User: A histidine on a target helix, ringed by binder phenylalanines, marks the middle of this site. The target is an RpiB/LacA/LacB family sugar-phosphate isomerase from Eubacteriales, and the binder is an 85-residue minibinder.

Target: MKIAIASDASGFRLKEHVKQVLREAGHDVTDVGQQREDETVRYYEAGELLARAIQSGAYERGFVMCGSGAGVCMTAGKFRGVYAVACESEYTAAELRRITNANVMAMGEKVVTPAVAGRMALAFVDSGWCDGMTPDKAGMVHEGFARIREIERTQA

Starting binder: MPKLTEAEIKRRTEEAFRRFAATGRAEHLIAIFRLIAQAKPTPGMRRFLEQLDRNFEEAAASGEIDGIDAAFGRSFIRYYLAHAR

How do they meet?

Advisor: Every structure and binding outcome here is predicted, and none is measured. Binder helices 2 and 4 lie against the target helix carrying that histidine, H142. Binder D66 and D69 pair with target arginines on one side, while binder Y79 reaches the target loop holding C130 and M133 on the other. Each step changes the current lead, initially this starting design.

User: After I30→F in binder helix 2, is the binder predicted to attach better than before?

Advisor: No, it is predicted to attach far less well, so I30 stays. The isoleucine rests against target E143, A146 and R147. A rigid phenyl ring may be too bulky between these helices, but the variant has no reliable bound arrangement in which to check that inference.

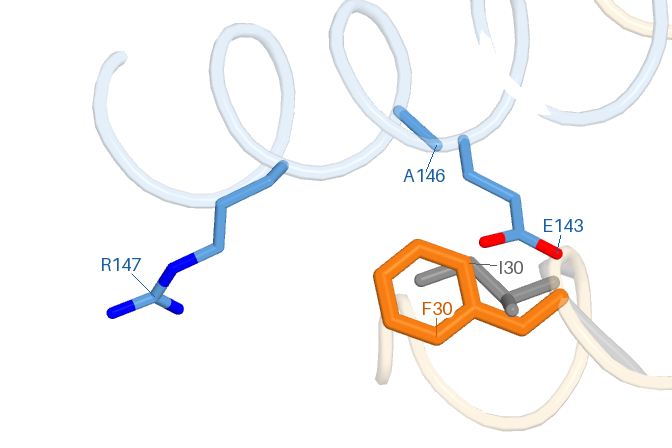
I30→F beside target E143, A146 and R147, with the old side chain gray, the new one orange and target residues blue. In every panel, a dashed line is a polar contact in that particular model; the text counts only contacts that most of the models share.

User: Relative to the current lead, is F33→W, on the same helix, a tighter or a looser binder?

Advisor: Looser, by prediction, and F33 is kept. Its ring lies against target H142. With tryptophan, the binder cannot be placed with confidence, so it is only a guess that the larger indole crowds the histidine.

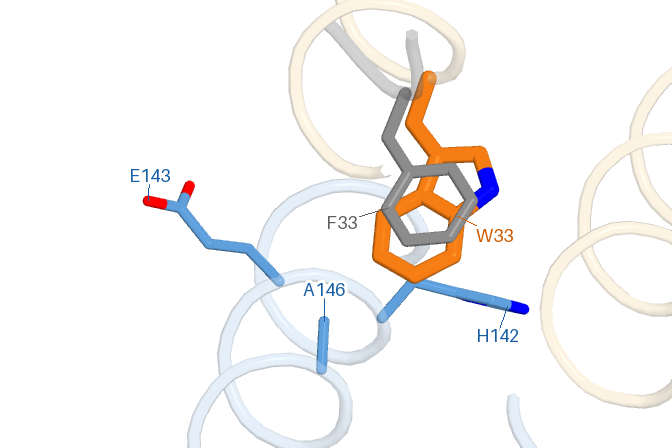
F33→W with target H142, E143 and A146.

User: True or false: with F72→D in helix 4, the binder no longer binds as well as the current lead.

Advisor: False; it is predicted to bind better. F72 touches target W129, H142, F145 and A146. Aspartate keeps the F145 contact and makes hydrogen bonds with H142, including one involving backbone. Meanwhile, binder I68 gains contact with F145, and binder S75 loses its hydrogen bond to H142. A short polar partner for the histidine seems to be worth more here than broad aromatic contact. D72 enters the current lead.

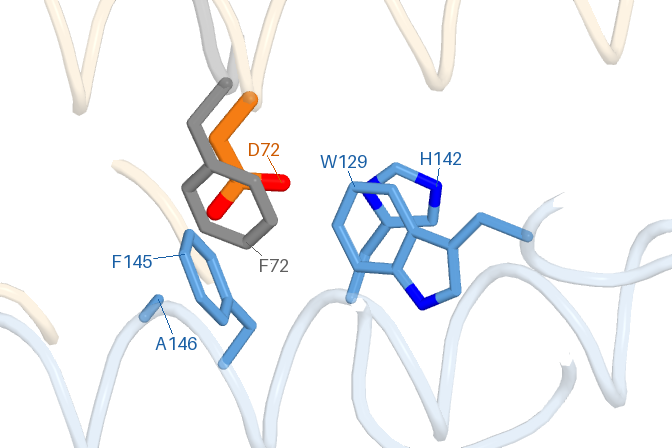
F72→D among target W129, H142, F145 and A146.

User: What's the verdict on D66→S, in the binder loop before helix 4?

Advisor: Strongly unfavourable, with much weaker predicted binding. D66 forms salt bridges with target R80 and R149, whereas serine makes no lasting contact. A neutral hydroxyl probably cannot replace a negative charge beside these arginines. D66 stays.

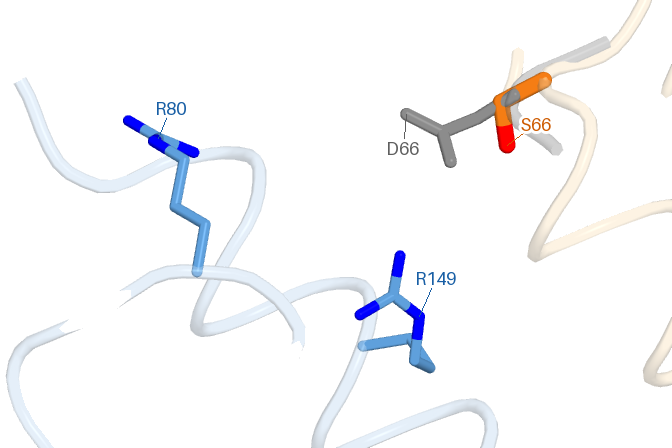
D66→S near target R80 and R149.

User: How does A26→I, early in helix 2, stack up against the current lead?

Advisor: Behind it in predicted binding, so A26 remains. Alanine touches target E150 and makes a backbone hydrogen bond to it. Isoleucine touches target A146 and E150 but lacks that bond. Binder G24 also loses its backbone hydrogen bond to target R153, binder I68 leaves target F145, and target R149 trades its salt bridge with binder D66 for one with D72. The branched side chain may be shifting the whole interface.

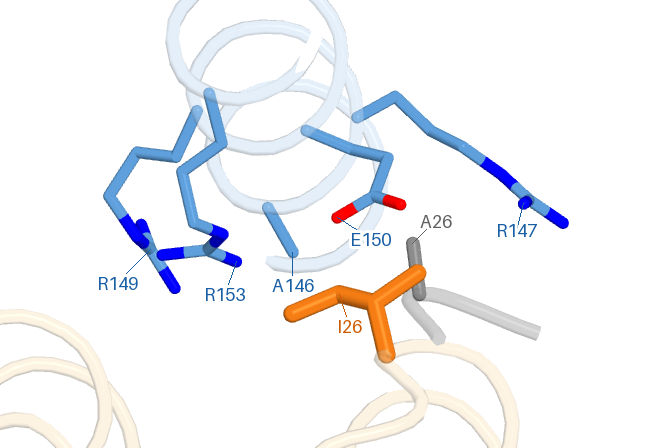
A26→I with target A146, R147, R149, E150 and R153.

User: Does the binder attach better after D72→E?

Advisor: No, it is expected to attach less well. Glutamate lies against target W129, H142, F145 and A146, but hydrogen-bonds to the A146 backbone instead of H142. Binder I68 also loses its F145 contact. Since the charge is unchanged, the extra methylene probably carries the carboxylate past the histidine. D72 is retained.

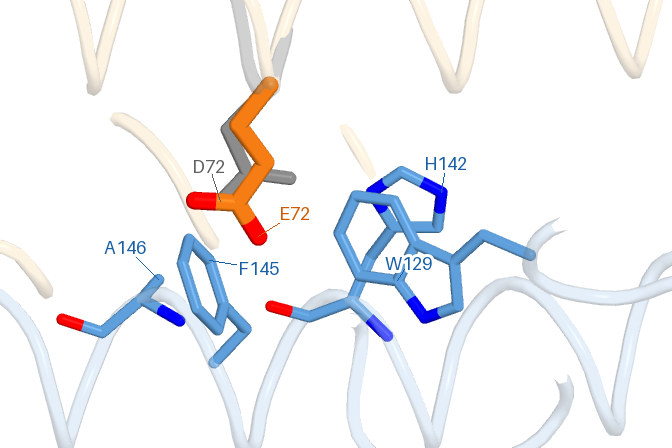
D72→E among target W129, H142, F145 and A146.

User: Is I68→V, in helix 4, tighter or looser than the current lead?

Advisor: Looser in the prediction, so I68 stays. Both side chains touch target F145 and R149, though valine, a carbon smaller, may fill the space less fully. The salt bridge from binder D66 to target R80 also disappears, but that need not be the cause.

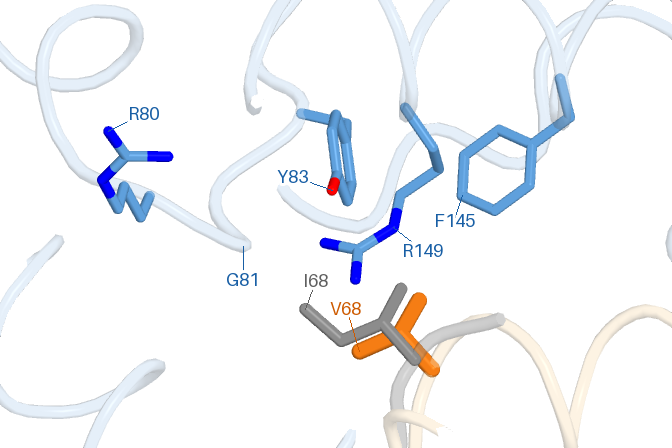
I68→V with target R80, G81, Y83, F145 and R149.

User: True or false: with Y80→W, late in helix 4, the binder no longer binds as well.

Advisor: True, it is predicted to bind less well, and Y80 is kept. Either ring only grazes target P135, so the contacts do not explain the loss.

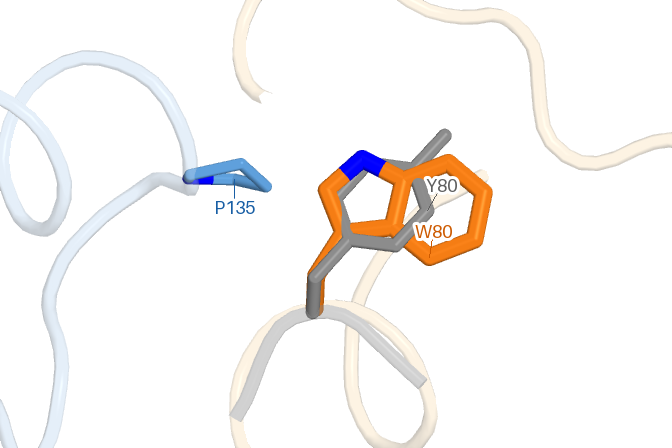
Y80→W near target P135.

User: What's the verdict on A37→L in helix 2?

Advisor: Favourable: predicted binding improves. Alanine scarcely reaches target P135 and D136, while leucine settles against both. The longer nonpolar side chain plausibly fills a gap beside the proline ring. This substitution joins D72 in the current lead.

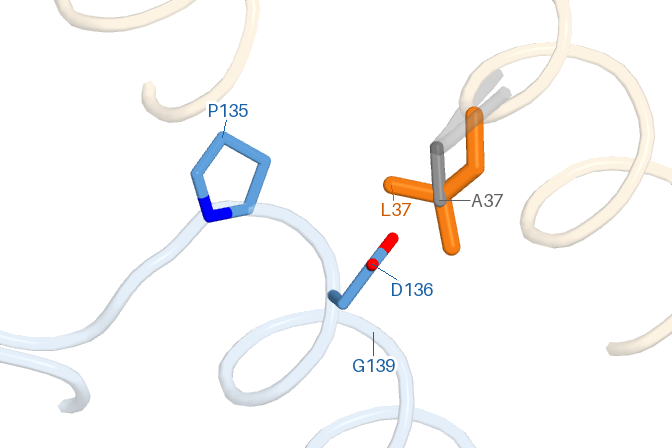
A37→L with target P135, D136 and G139.

User: How does L37→F compare with that new lead?

Advisor: Far behind it in predicted binding. Phenylalanine keeps contact with target D136 but leaves P135 for G139. Binder Y79 gains a hydrogen bond to the target C130 backbone, which evidently does not compensate. The space seems to suit something larger than alanine, yet smaller or more pliable than a phenyl ring. L37 stays.

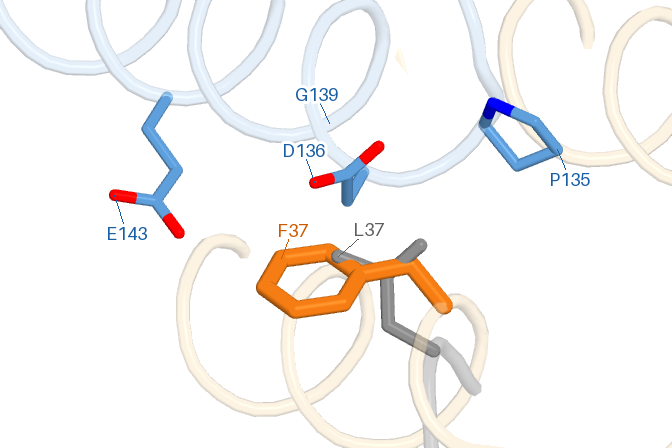
L37→F with target P135, D136, G139 and E143.

User: After F17→H in helix 1, does the binder attach better?

Advisor: No, predicted binding is about as before. Neither residue has a persistent contact with the target, which fits the lack of effect. The current lead keeps F17.

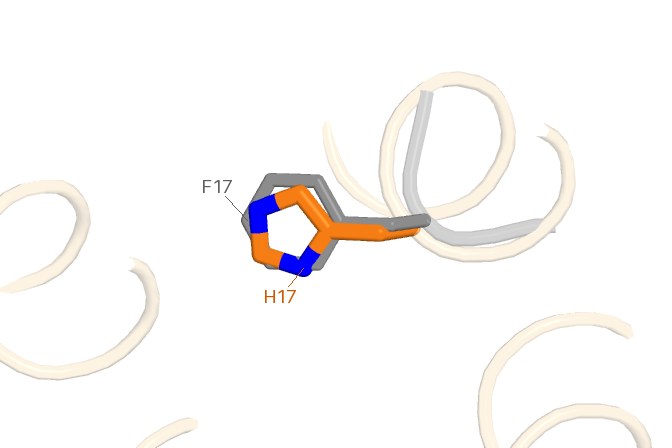
F17→H, with no target residue close enough to be drawn.

User: Is A26→Q a tighter or a looser binder than the current lead?

Advisor: Neither; computed affinity is about the same, and A26 stays. Glutamine preserves alanine's contacts with target A146 and E150, including the backbone hydrogen bond, and also touches target R149. Binder Y79 gains contact with target M133 and P135, while binder D66 loses its salt bridge to target R80. Because this larger residue is tolerated, isoleucine's problem may be branching next to the backbone rather than size alone.

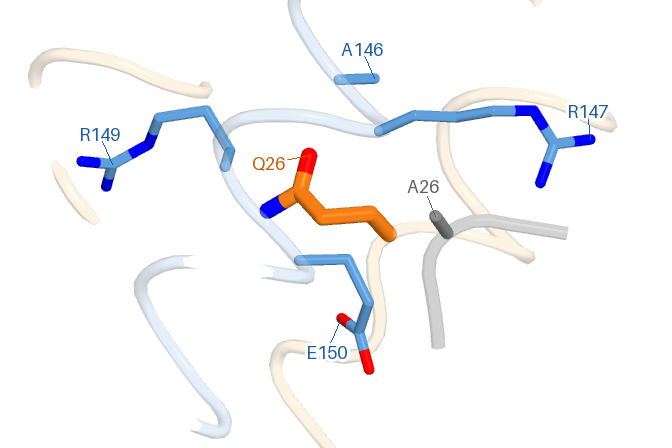
A26→Q with target A146, R147, R149 and E150.

User: True or false: with Y79→Q in helix 4, the binder no longer binds as well.

Advisor: False; it is predicted to bind about as well. Tyrosine touches target C130 and A138 and hydrogen-bonds to the M133 backbone. Glutamine keeps the C130 contact but bonds to target H142 and the W129 backbone, while binder H83 comes against target P135. The exchanged contacts seem to balance out, and the substitution is not carried forward.

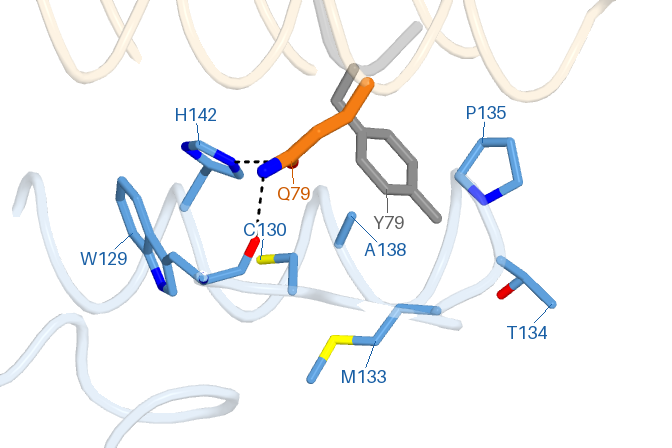
Y79→Q with target W129, C130, M133, P135, A138 and H142.

User: What's the verdict on F33→A?

Advisor: Unfavourable, with weaker modelled binding. Removing the ring removes its contact with target H142, and alanine finds no steady partner. Since tryptophan also does worse, phenylalanine appears to be about the size this spot accommodates. F33 remains.

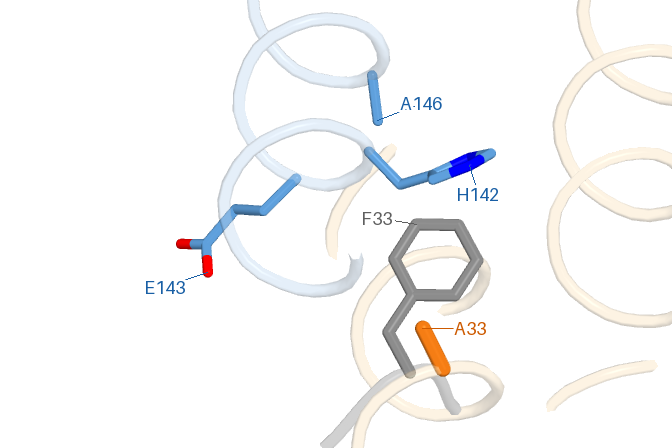
F33→A with target H142, E143 and A146.

User: How does R34→Y, in helix 2, stack up against the current lead?

Advisor: Roughly level in predicted binding. Arginine forms a salt bridge with target E143, whereas tyrosine leans on that glutamate and hydrogen-bonds to it. A neutral donor with some packing can apparently stand in for the charge pair. The lead keeps R34.

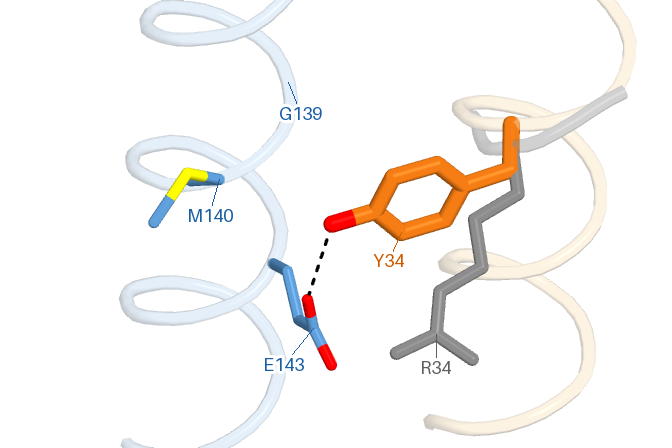
R34→Y with target G139, M140 and E143.

User: Does the binder attach better after L29→T, also in helix 2?

Advisor: No, it is predicted to attach less well, so L29 stays. Both residues merely brush target A146, leaving the result unexplained by contacts. Threonine is generally less comfortable in a helix than leucine, so the cost might lie within the binder.

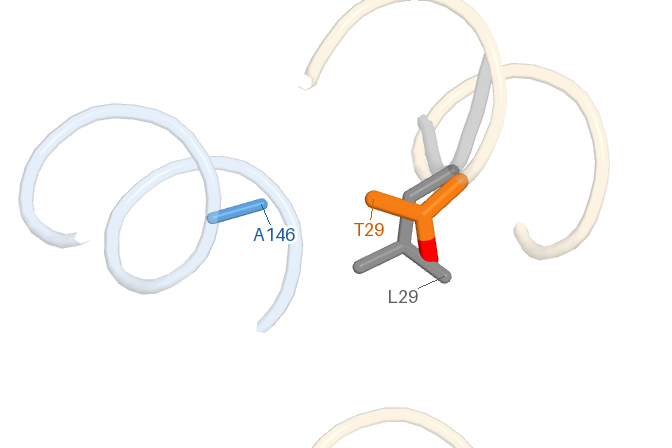
L29→T near target A146.

User: Relative to the current lead, is Y79→H tighter or looser?

Advisor: Tighter, by prediction, and H79 joins the current lead. Histidine keeps tyrosine's contacts with target C130 and A138 and its hydrogen bond to the M133 backbone, and also nestles against M133. Binder H83 gains contact with target P135, but that happens with glutamine at 79 too, without a net benefit. The likelier explanation is that a compact polar ring fits this loop more closely.

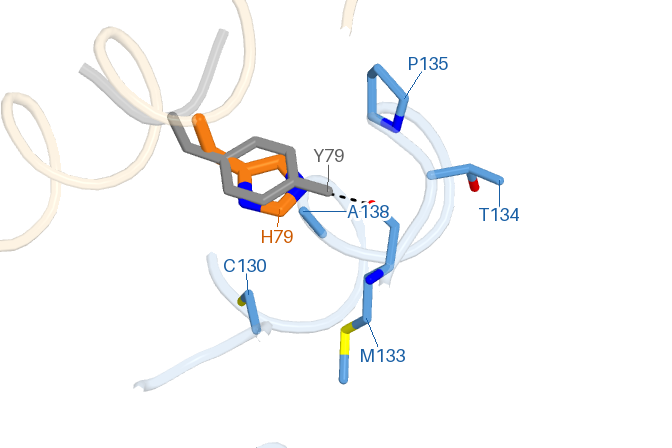
Y79→H with target C130, M133, T134, P135 and A138.

User: Which design is best overall?

Advisor: The one carrying A37→L, F72→D and Y79→H. It is predicted to bind far better than the start, and its interface is modelled with confidence.

Final binder: MPKLTEAEIKRRTEEAFRRFAATGRAEHLIAIFRLILQAKPTPGMRRFLEQLDRNFEEAAASGEIDGIDAADGRSFIRHYLAHAR

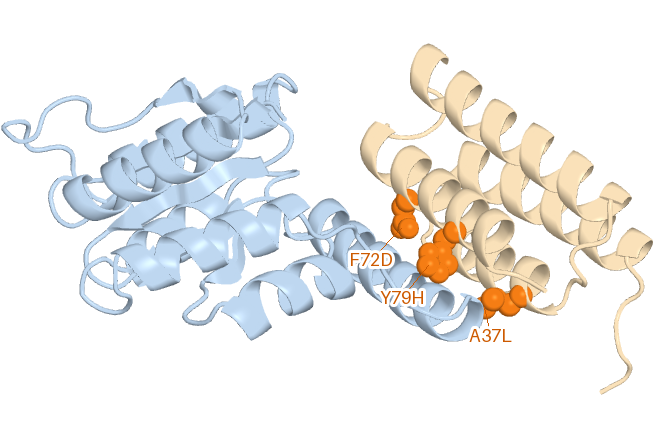
The whole final complex, with the target pale blue, the binder pale orange and the side chains that differ from the start as orange spheres.

User: What does this target want from a binder?

Advisor: The predictions favour a mixed setting for target H142: phenylalanines at binder positions 33 and 76, and a short, hydrogen-bonding aspartate at 72. Near target R149 and R153 they favour negative charge, supplied by binder D66 and D69. The case for F76 and D69 rests on contacts alone, since no step changes them. The salt bridge to target R80 looks dispensable, as the final design lacks it.

Along the target helix, the predictions favour medium aliphatic side chains: binder L37 against target P135 and D136, I30 against target E143, A146 and R147, and I68 against target F145 and R149. At binder 79, histidine suits the target loop best of the residues tried. Binder 34 can meet target E143 with arginine or tyrosine, and binder 26 accepts alanine or glutamine, both of which preserve the backbone hydrogen bond to target E150.

On the binder, the predictions argue against phenylalanine at 30 or 37 and losing the aspartate at 66 above all. They also disfavour tryptophan at 33 or 80, isoleucine at 26, threonine at 29, smaller side chains at 33 or 68, and a longer acid at 72.